Student: The starting design is a nanobody against the RNA-binding protein KhpA from the Terrabacteria group.

Target: MGNFEALIQNLIQPLLSFPQELEVLNLGESDGFYTYCAKVSEADLGRVIGKNGHIAQAIRTILYAMASKEGVKVRLNIESK

Nanobody: QVQLQESGGGLVQAGGSLRLSCAASGSVDGILVMGWYRQAPGKQRELVAAILSSGYTMYANSVKGRFTISRDNAANTVYLQMNSLKPEDTAVYYCNVFILRSSGRLEQYWGQGTQVTVSS

Predicted complex (target, then binder):
């Protein structure tokens, strides 16, 4: 199993006004998916989600592309603290 | 509009080295990831190495310890230093760039590819 916490952290952190508040949680495997949750400050949530969810989808697109090359399926939830 | 210019491919004997370069020009603000993929005949294109704007690097297991990715942020150029080359490294190598626009739109660009051939 690959560890994608560092990848997720490095994809999200540059977008944040409060990067010290970023928390990436590995929630484990269920039904063939490895689930992660990125928690950001409330002030940053809108920026990370983006208009019509486009930035969140961009983050997920990159994450999924990297994970599929290692043969694993991942899921990323993005929430405020 | 982004143009990717690859260079550095060629023919080399096993155990040799090559250094690939890819310069991005045009509307290059917002680059999040620069990387290299390769495709051998009859095989799927596979990730070789990637470097994020943060400096974080990733490598395919097959090249770890032999290849080094780096970037020159001022020149928007990514490099792949390939050492201890093996015949199985023979492939067309493609530069790849992800750019996140201020609108939130994610764009992906590919180079035309450069051939690397490693003879035994």
């Amino acid at each position: 199993m690959g560890n994608f916490e560092a990848l997720i952290q490095n994809l999200i952190q540059p977008l944040l006004s409060f990067p010290q508040e970023l928390e990436v949680l590995n929630l484990g495997e269920s039904d063939g998916f490895y689930t992660y949750c990125a928690k950001v400050s409330e002030a940053d949530l809108g920026r990370v989600i983006g208009k019509n969810g486009h930035i969140a989808q961009a983050i997920r697109t990159i994450l999924y592309a990297m994970a599929s090359k290692e043969g694993v399926k991942v899921r990323l939830n993005i929430e405020s603290k | 509009q982004v143009q990717l210019q690859e260079s550095g491919g060629g023919l080399v004997q096993a155990g040799g080295s090559l250094r690939l370069s890819c310069a991005a020009s045009g509307s290059v603000d917002g680059i999040l990831v620069m990387g290299w993929y390769r495709q051998a005949p009859g095989k799927q294109r596979e990730l070789v190495a990637a470097i994020l704007s943060s400096g974080y690097t990733m490598y395919a297991n097959s090249v770890k310890g032999r290849f080094t990715i780096s970037r020159d942020n001022a020149a928007n150029t990514v490099y792949l230093q390939m050492n201890s080359l093996k015949p199985e490294d023979t492939a067309v190598y493609y530069c790849n760039v992800f750019i996140l626009r201020s609108s939130g739109r994610l764009e992906q660009y590919w180079g035309q590819g450069t051939q690397v051939t490693v003879s035994s």

How does it sit?

Tutor: It has no reliably predicted position on KhpA. All structures and binding effects here are computed, not measured. Numbering runs sequentially along each chain rather than following an antibody scheme.

Student: What does the binder variant Tyr56Asn/Gly104Leu do?

Tutor: The predicted effect is negative. These substitutions shrink a CDR2 side chain and add one in CDR3, but neither design docks convincingly, so contacts offer no explanation. The start remains the reference.

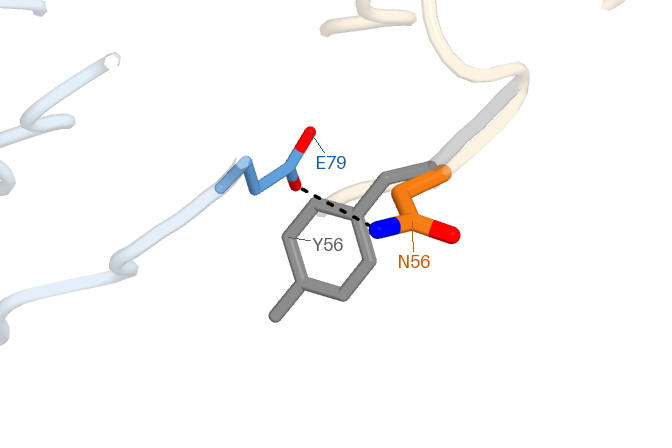
Tyr56Asn near target Glu79, with the old binder laid onto the new pose; old side chains are gray, new ones orange and target residues blue. Each close-up shows one of several predicted models, with close polar atoms joined by dashes; the text counts only contacts that most of the models share.

Student: And Leu32Ser/Tyr56Gly/Gly104Asn?

Tutor: Predicted binding is weaker. CDR1 loses a hydrophobic side chain, CDR2 loses a ring and CDR3 gains an amide. Placement stays uncertain, as does the cause.

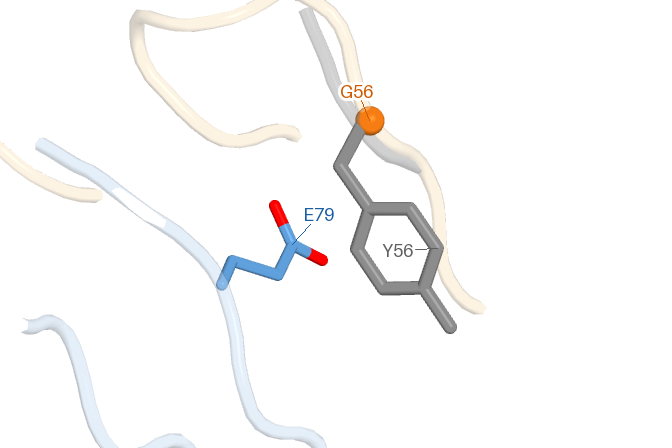
Tyr56Gly near target Glu79, with the old binder laid onto the new pose.

Student: What about Asp29Ser/Ser54Leu/Tyr56Trp?

Tutor: The modelled interface improves, and this becomes the reference. A defined pose emerges, with CDR2 against a helical surface. Binder Trp56 lies on target Ala6, Leu7, Asn10 and Met66, and its backbone hydrogen-bonds to Asn10. Binder Leu54 rests on target Asn10, Gln13 and Pro14, while Ser29 in CDR1 makes no lasting contact. The larger nonpolar side chains plausibly provide an anchor, though the credit cannot be divided.

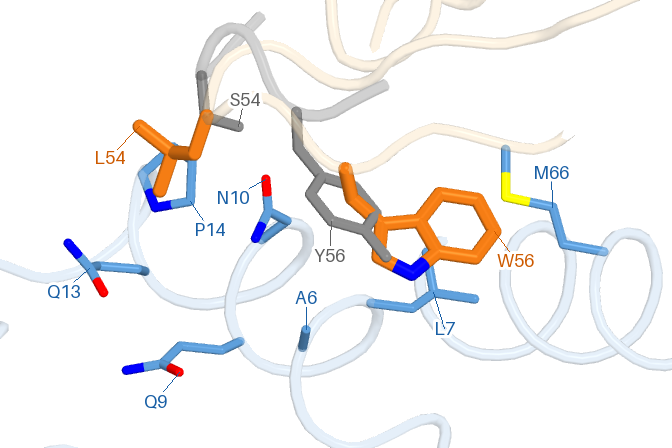
Tyr56Trp and Ser54Leu with target Ala6, Leu7, Gln9, Asn10, Gln13, Pro14 and Met66.

Student: How does Leu32Tyr/Leu100Ile fare?

Tutor: Predicted binding is much stronger, making this the reference. Binder Leu32 only grazes target Ile62, whereas Tyr32 packs against Leu11, Pro14 and Ile59 and hydrogen-bonds to the Leu11 backbone. Tyrosine seems suited to a nonpolar patch with an available backbone partner.

In CDR3, position 100 trades target Leu15 for Ala58 and Ile62, and binder Phe98 also reaches Ile62. The pair wins despite binder Val33, Leu52 and Leu54 losing contact with target Ile62, Met66 and Asn10, respectively.

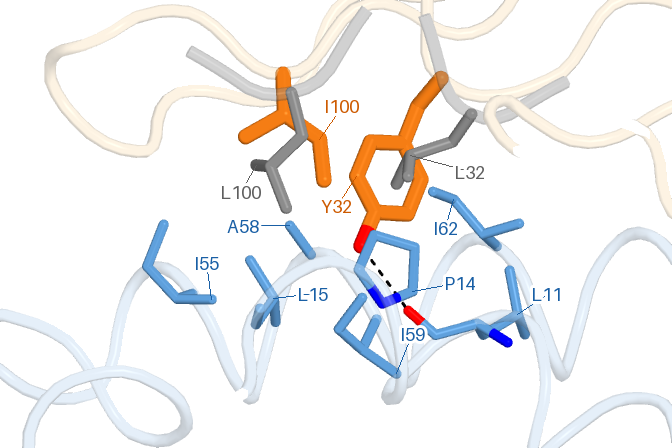
Leu32Tyr and Leu100Ile with target Leu11, Pro14, Leu15, Ile55, Ala58, Ile59 and Ile62.

Student: What happens with Ser53Val/Leu54Asn in CDR2?

Tutor: The predicted effect is strongly positive, and both substitutions enter the reference. Binder Val53 packs on target Pro14, which serine only brushes. Binder Asn54 keeps leucine's contact with Pro14 and adds hydrogen bonds to target Asn10 and Gln13. The likely gain is matched chemistry: hydrocarbon against the proline ring, and an amide against amides.

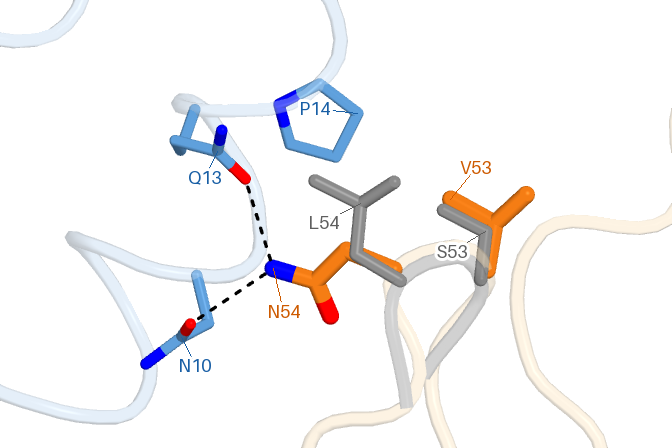
Leu54Asn and Ser53Val with target Asn10, Gln13 and Pro14.

Student: And Ala50Gln/Ile100Ala/Gly104Ser?

Tutor: The modelled interface deteriorates sharply, with no dependable pose. In the reference, binder Ala50 sits at the edge of target Met66, and Gly104 skims His54, Ile55 and Ala58. Larger residues might crowd those spots, while alanine at 100 probably covers target Ala58 and Ile62 less well than isoleucine.

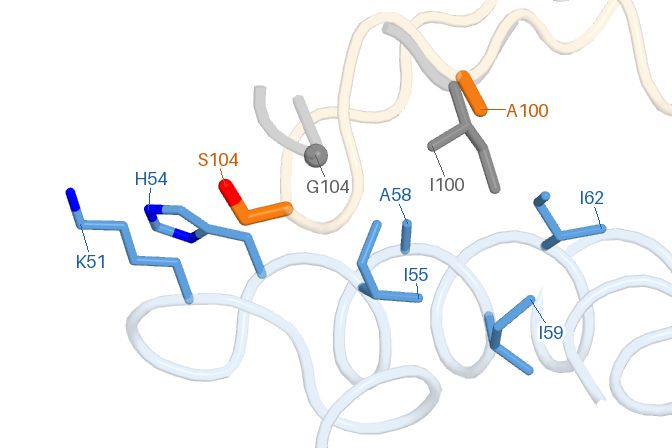
Ile100Ala and Gly104Ser, laid onto the reference pose, with target Lys51, His54, Ile55, Ala58, Ile59 and Ile62.

Student: What does Ala50Asp/Asn54Phe give?

Tutor: Much weaker predicted binding, and an uncertain placement. Aspartate would bring a charge beside nonpolar target Met66, and phenylalanine cannot make asparagine's side-chain hydrogen bonds to target Asn10 and Gln13. Either could be responsible.

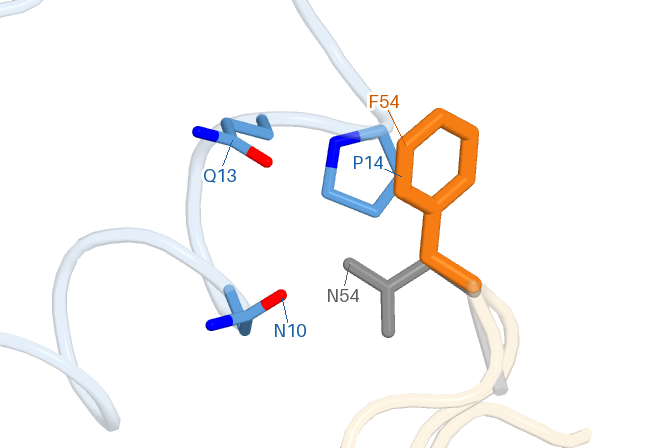
Asn54Phe with target Asn10, Gln13 and Pro14.

Student: How about Asn54Ser/Gly104Tyr?

Tutor: The predicted effect is strongly negative, and the binder no longer settles. Serine is polar but may be too short to bridge target Asn10 and Gln13. Tyrosine puts a bulky ring where glycine passes close to target His54 and Ile55.

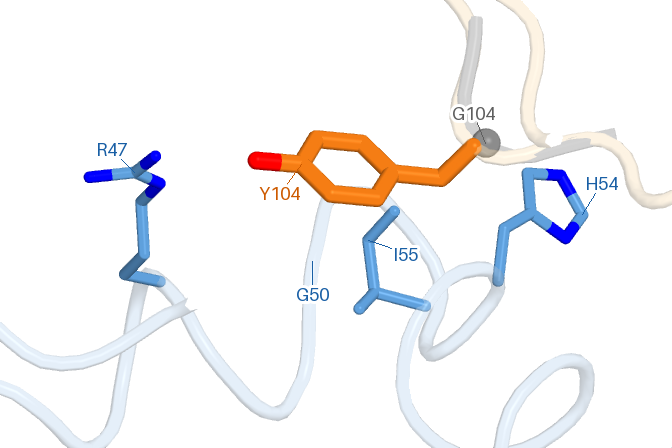
Gly104Tyr, laid onto the reference pose, with target Arg47, Gly50, His54 and Ile55.

Student: And Leu52Trp/Met58Val, both in CDR2?

Tutor: Predicted binding falls steeply, leaving no trustworthy pose. In the reference, binder Leu52 fits against target Asn10 and Leu11, and binder Met58 against Leu7 and Met66. Both replacements are hydrophobic, so shape is the suspect: tryptophan may be too large, or valine too short.

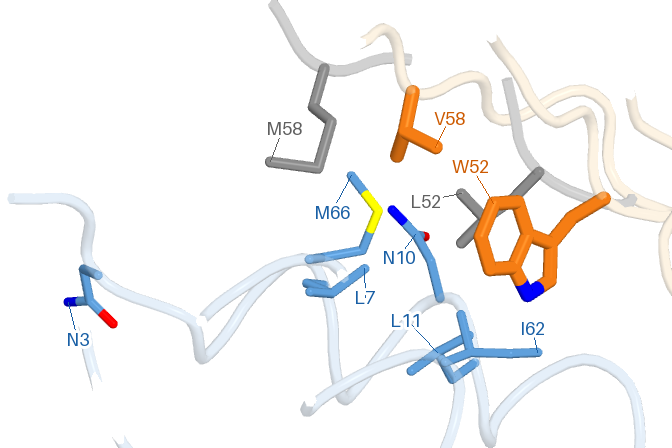
Leu52Trp and Met58Val with target Asn3, Leu7, Asn10, Leu11, Ile62 and Met66.

Student: What comes of Val33Asn/Ser103Thr?

Tutor: The modelled interface is far poorer, and docking becomes unreliable. Binder Val33 in CDR1 packs on target Met66, a nonpolar setting that probably suits an amide badly. Binder Ser103 in CDR3 hardly meets target His54, though its substitution may also contribute.

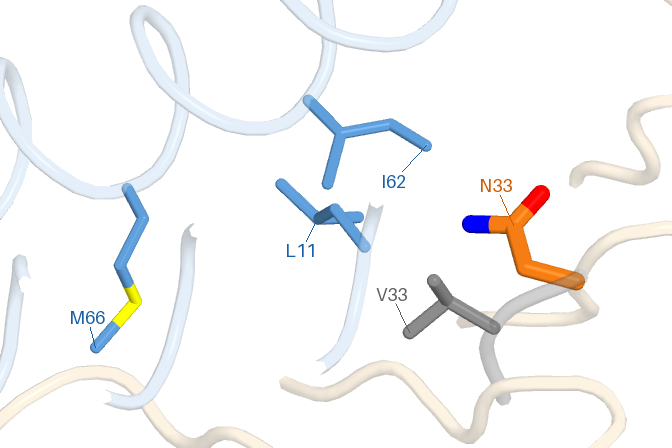
Val33Asn with target Leu11, Ile62 and Met66.

Student: What about Ile100Leu/Ser103Gly/Leu106Asn, all in CDR3?

Tutor: The predicted effect is markedly negative, and the binder shifts. Its Leu100 meets target Ile55 instead of Ala58 and Ile62, and position 103 drifts from grazing His54 to grazing Lys51. Binder Asn106 keeps target Ala58 and hydrogen-bonds to the His54 backbone, but gives up leucine's packing on Thr61 and Ile62.

Binder Tyr32 also loses target Pro14 and Ile59, and Val33 loses Met66. Framework Glu46 gains a salt bridge to target Lys69, although binder Arg38 brings a like charge nearby. The new polar contacts apparently cannot repay the lost packing.

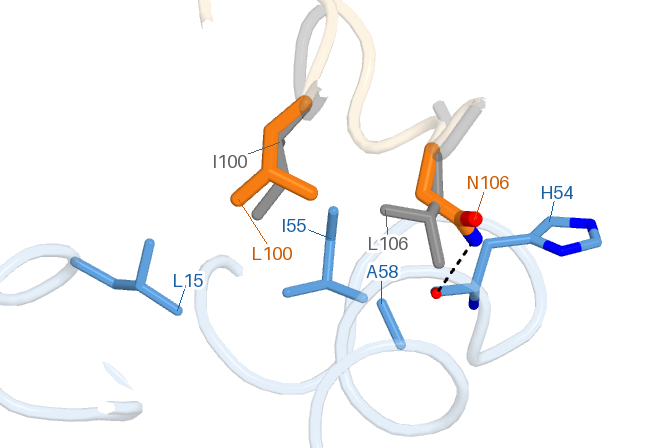
Leu106Asn and Ile100Leu with target Leu15, His54, Ile55 and Ala58, the old binder laid onto the new pose.

Student: And Tyr32Ile/Gly104Val?

Tutor: Predicted binding is far weaker, without a credible pose. Isoleucine lacks tyrosine's reach across target Leu11, Pro14 and Ile59, and its hydroxyl for the Leu11 backbone. Valine may also crowd the helix beside binder position 104.

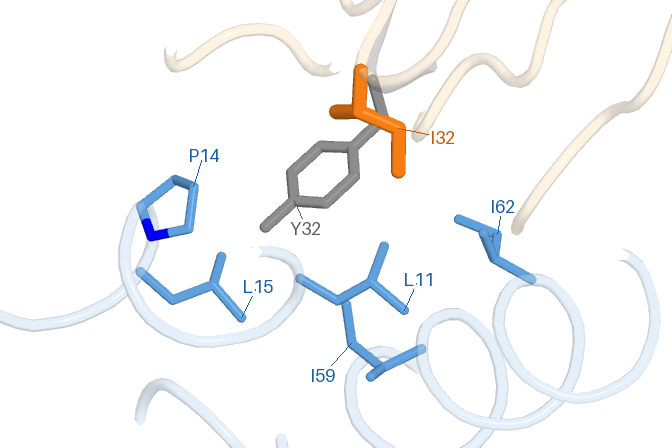
Tyr32Ile, laid onto the reference pose, with target Leu11, Pro14, Leu15, Ile59 and Ile62.

Student: How does Tyr32Asn/Phe98Trp/Leu106Val do?

Tutor: The modelled interface deteriorates greatly. Binder Asn32 merely brushes target Leu11, losing tyrosine's packing and hydrogen bond. Binder Trp98 adds target Thr61 to phenylalanine's Ile62 and Ala65, and Val106 keeps leucine's partners. Elsewhere, binder Leu52 gains target Leu7, while framework Leu47 leaves Met66. Position 32 is the likeliest cause, though it is not isolated.

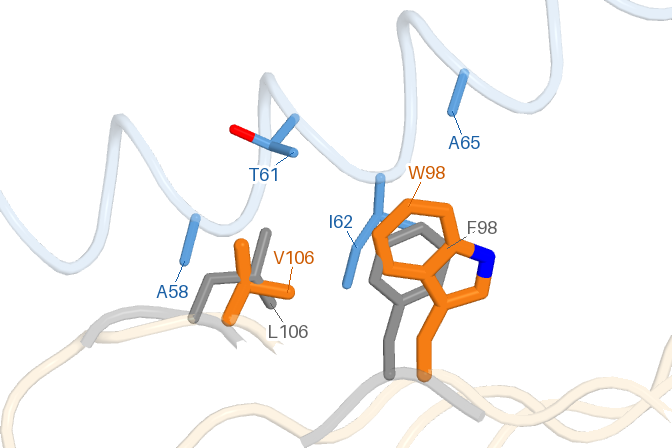
Leu106Val and Phe98Trp with target Ala58, Thr61, Ile62 and Ala65.

Student: What does Asn54Gly/Leu106Ile do?

Tutor: Its predicted effect is heavily negative. Binder Gly54 loses the hydrogen bonds to target Asn10 and Gln13 and scarcely reaches Pro14, while Ile106 retains Ala58, Thr61 and Ile62. Binder Tyr32 slips off Pro14, and Val33 and Leu47 off Met66, suggesting that the interface loosens beyond the substituted sites.

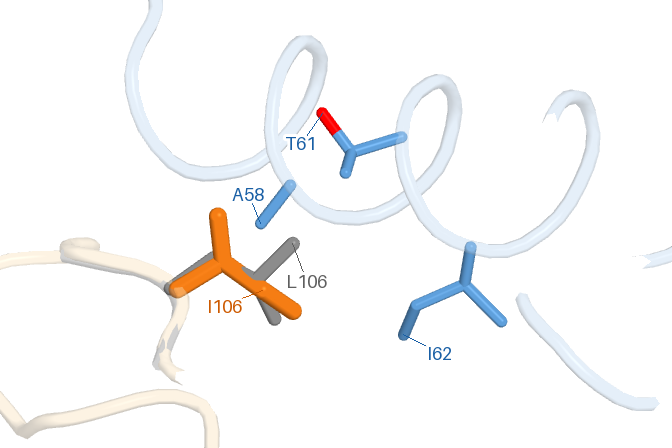
Leu106Ile with target Ala58, Thr61 and Ile62.

Student: And Val33Arg/Ser103Leu?

Tutor: Predicted binding drops sharply, and no clear pose remains. Arginine would put a long, charged side chain where valine meets target Met66, probably a poor fit. Leucine adds bulk near target His54, with an effect that cannot be separated.

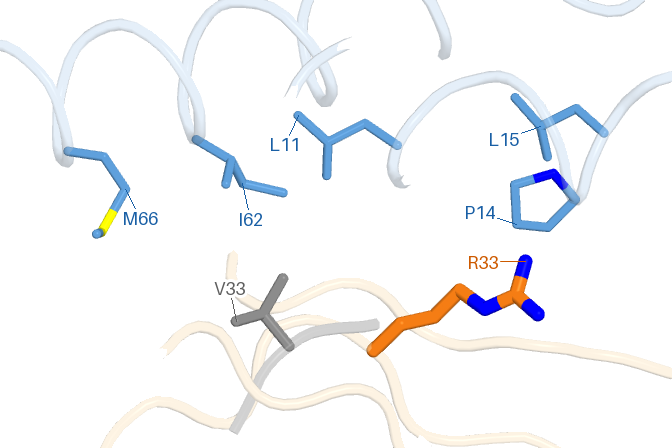
Val33Arg with target Leu11, Pro14, Leu15, Ile62 and Met66.

Student: What about Tyr32Asn/Trp56Leu/Ile100Leu?

Tutor: The modelled interface is much worse, and the placement is unresolved. The binder gives up the ring covering target Leu11, Pro14 and Ile59 and the ring covering Ala6, Leu7 and Asn10, while reshaping the side chain on Ala58 and Ile62. Lost packing is a plausible explanation.

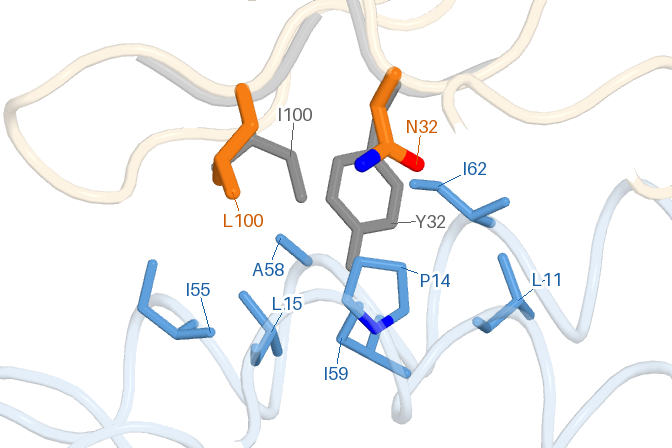
Tyr32Asn and Ile100Leu, laid onto the reference pose, with target Leu11, Pro14, Leu15, Ile55, Ala58, Ile59 and Ile62.

Student: Which design is best overall?

Tutor: The reference carrying Asp29Ser/Leu32Tyr/Ser53Val/Ser54Asn/Tyr56Trp/Leu100Ile. It has a confidently modelled interface and much stronger predicted binding than the start.

Its sequence: QVQLQESGGGLVQAGGSLRLSCAASGSVSGIYVMGWYRQAPGKQRELVAAILVNGWTMYANSVKGRFTISRDNAANTVYLQMNSLKPEDTAVYYCNVFIIRSSGRLEQYWGQGTQVTVSS

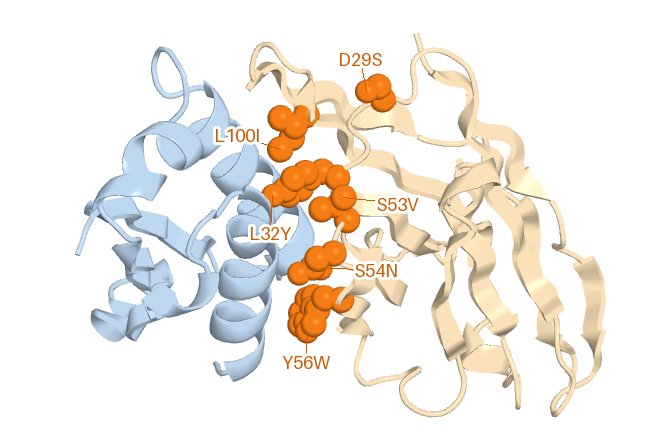
The final complex, with the target pale blue, the binder pale orange and side chains that differ from the start as orange spheres.

Student: So what does KhpA want from a binder?

Tutor: The predictions favor close nonpolar packing across its helices, with a few well-placed hydrogen bonds. On the binder, that means Tyr32 reaching the target's Leu11 backbone, Trp56 covering Ala6, Leu7 and Asn10, Val53 on Pro14, and Asn54 pairing with Asn10 and Gln13.

Binder Val33, Leu47, Leu52 and Met58 supply hydrophobic contacts around target Leu7, Leu11 and Met66. Binder Phe98, Ile100 and Leu106 cover the face running from target Ala58 to Ala65.

The predictions argue against polar or charged residues at binder positions 33 and 50, bulk at 104, removing the rings at 32 and 56 or the amide at 54, and trading packing for peripheral polar contacts. Because the substitutions come in groups, each of these preferences remains an inference.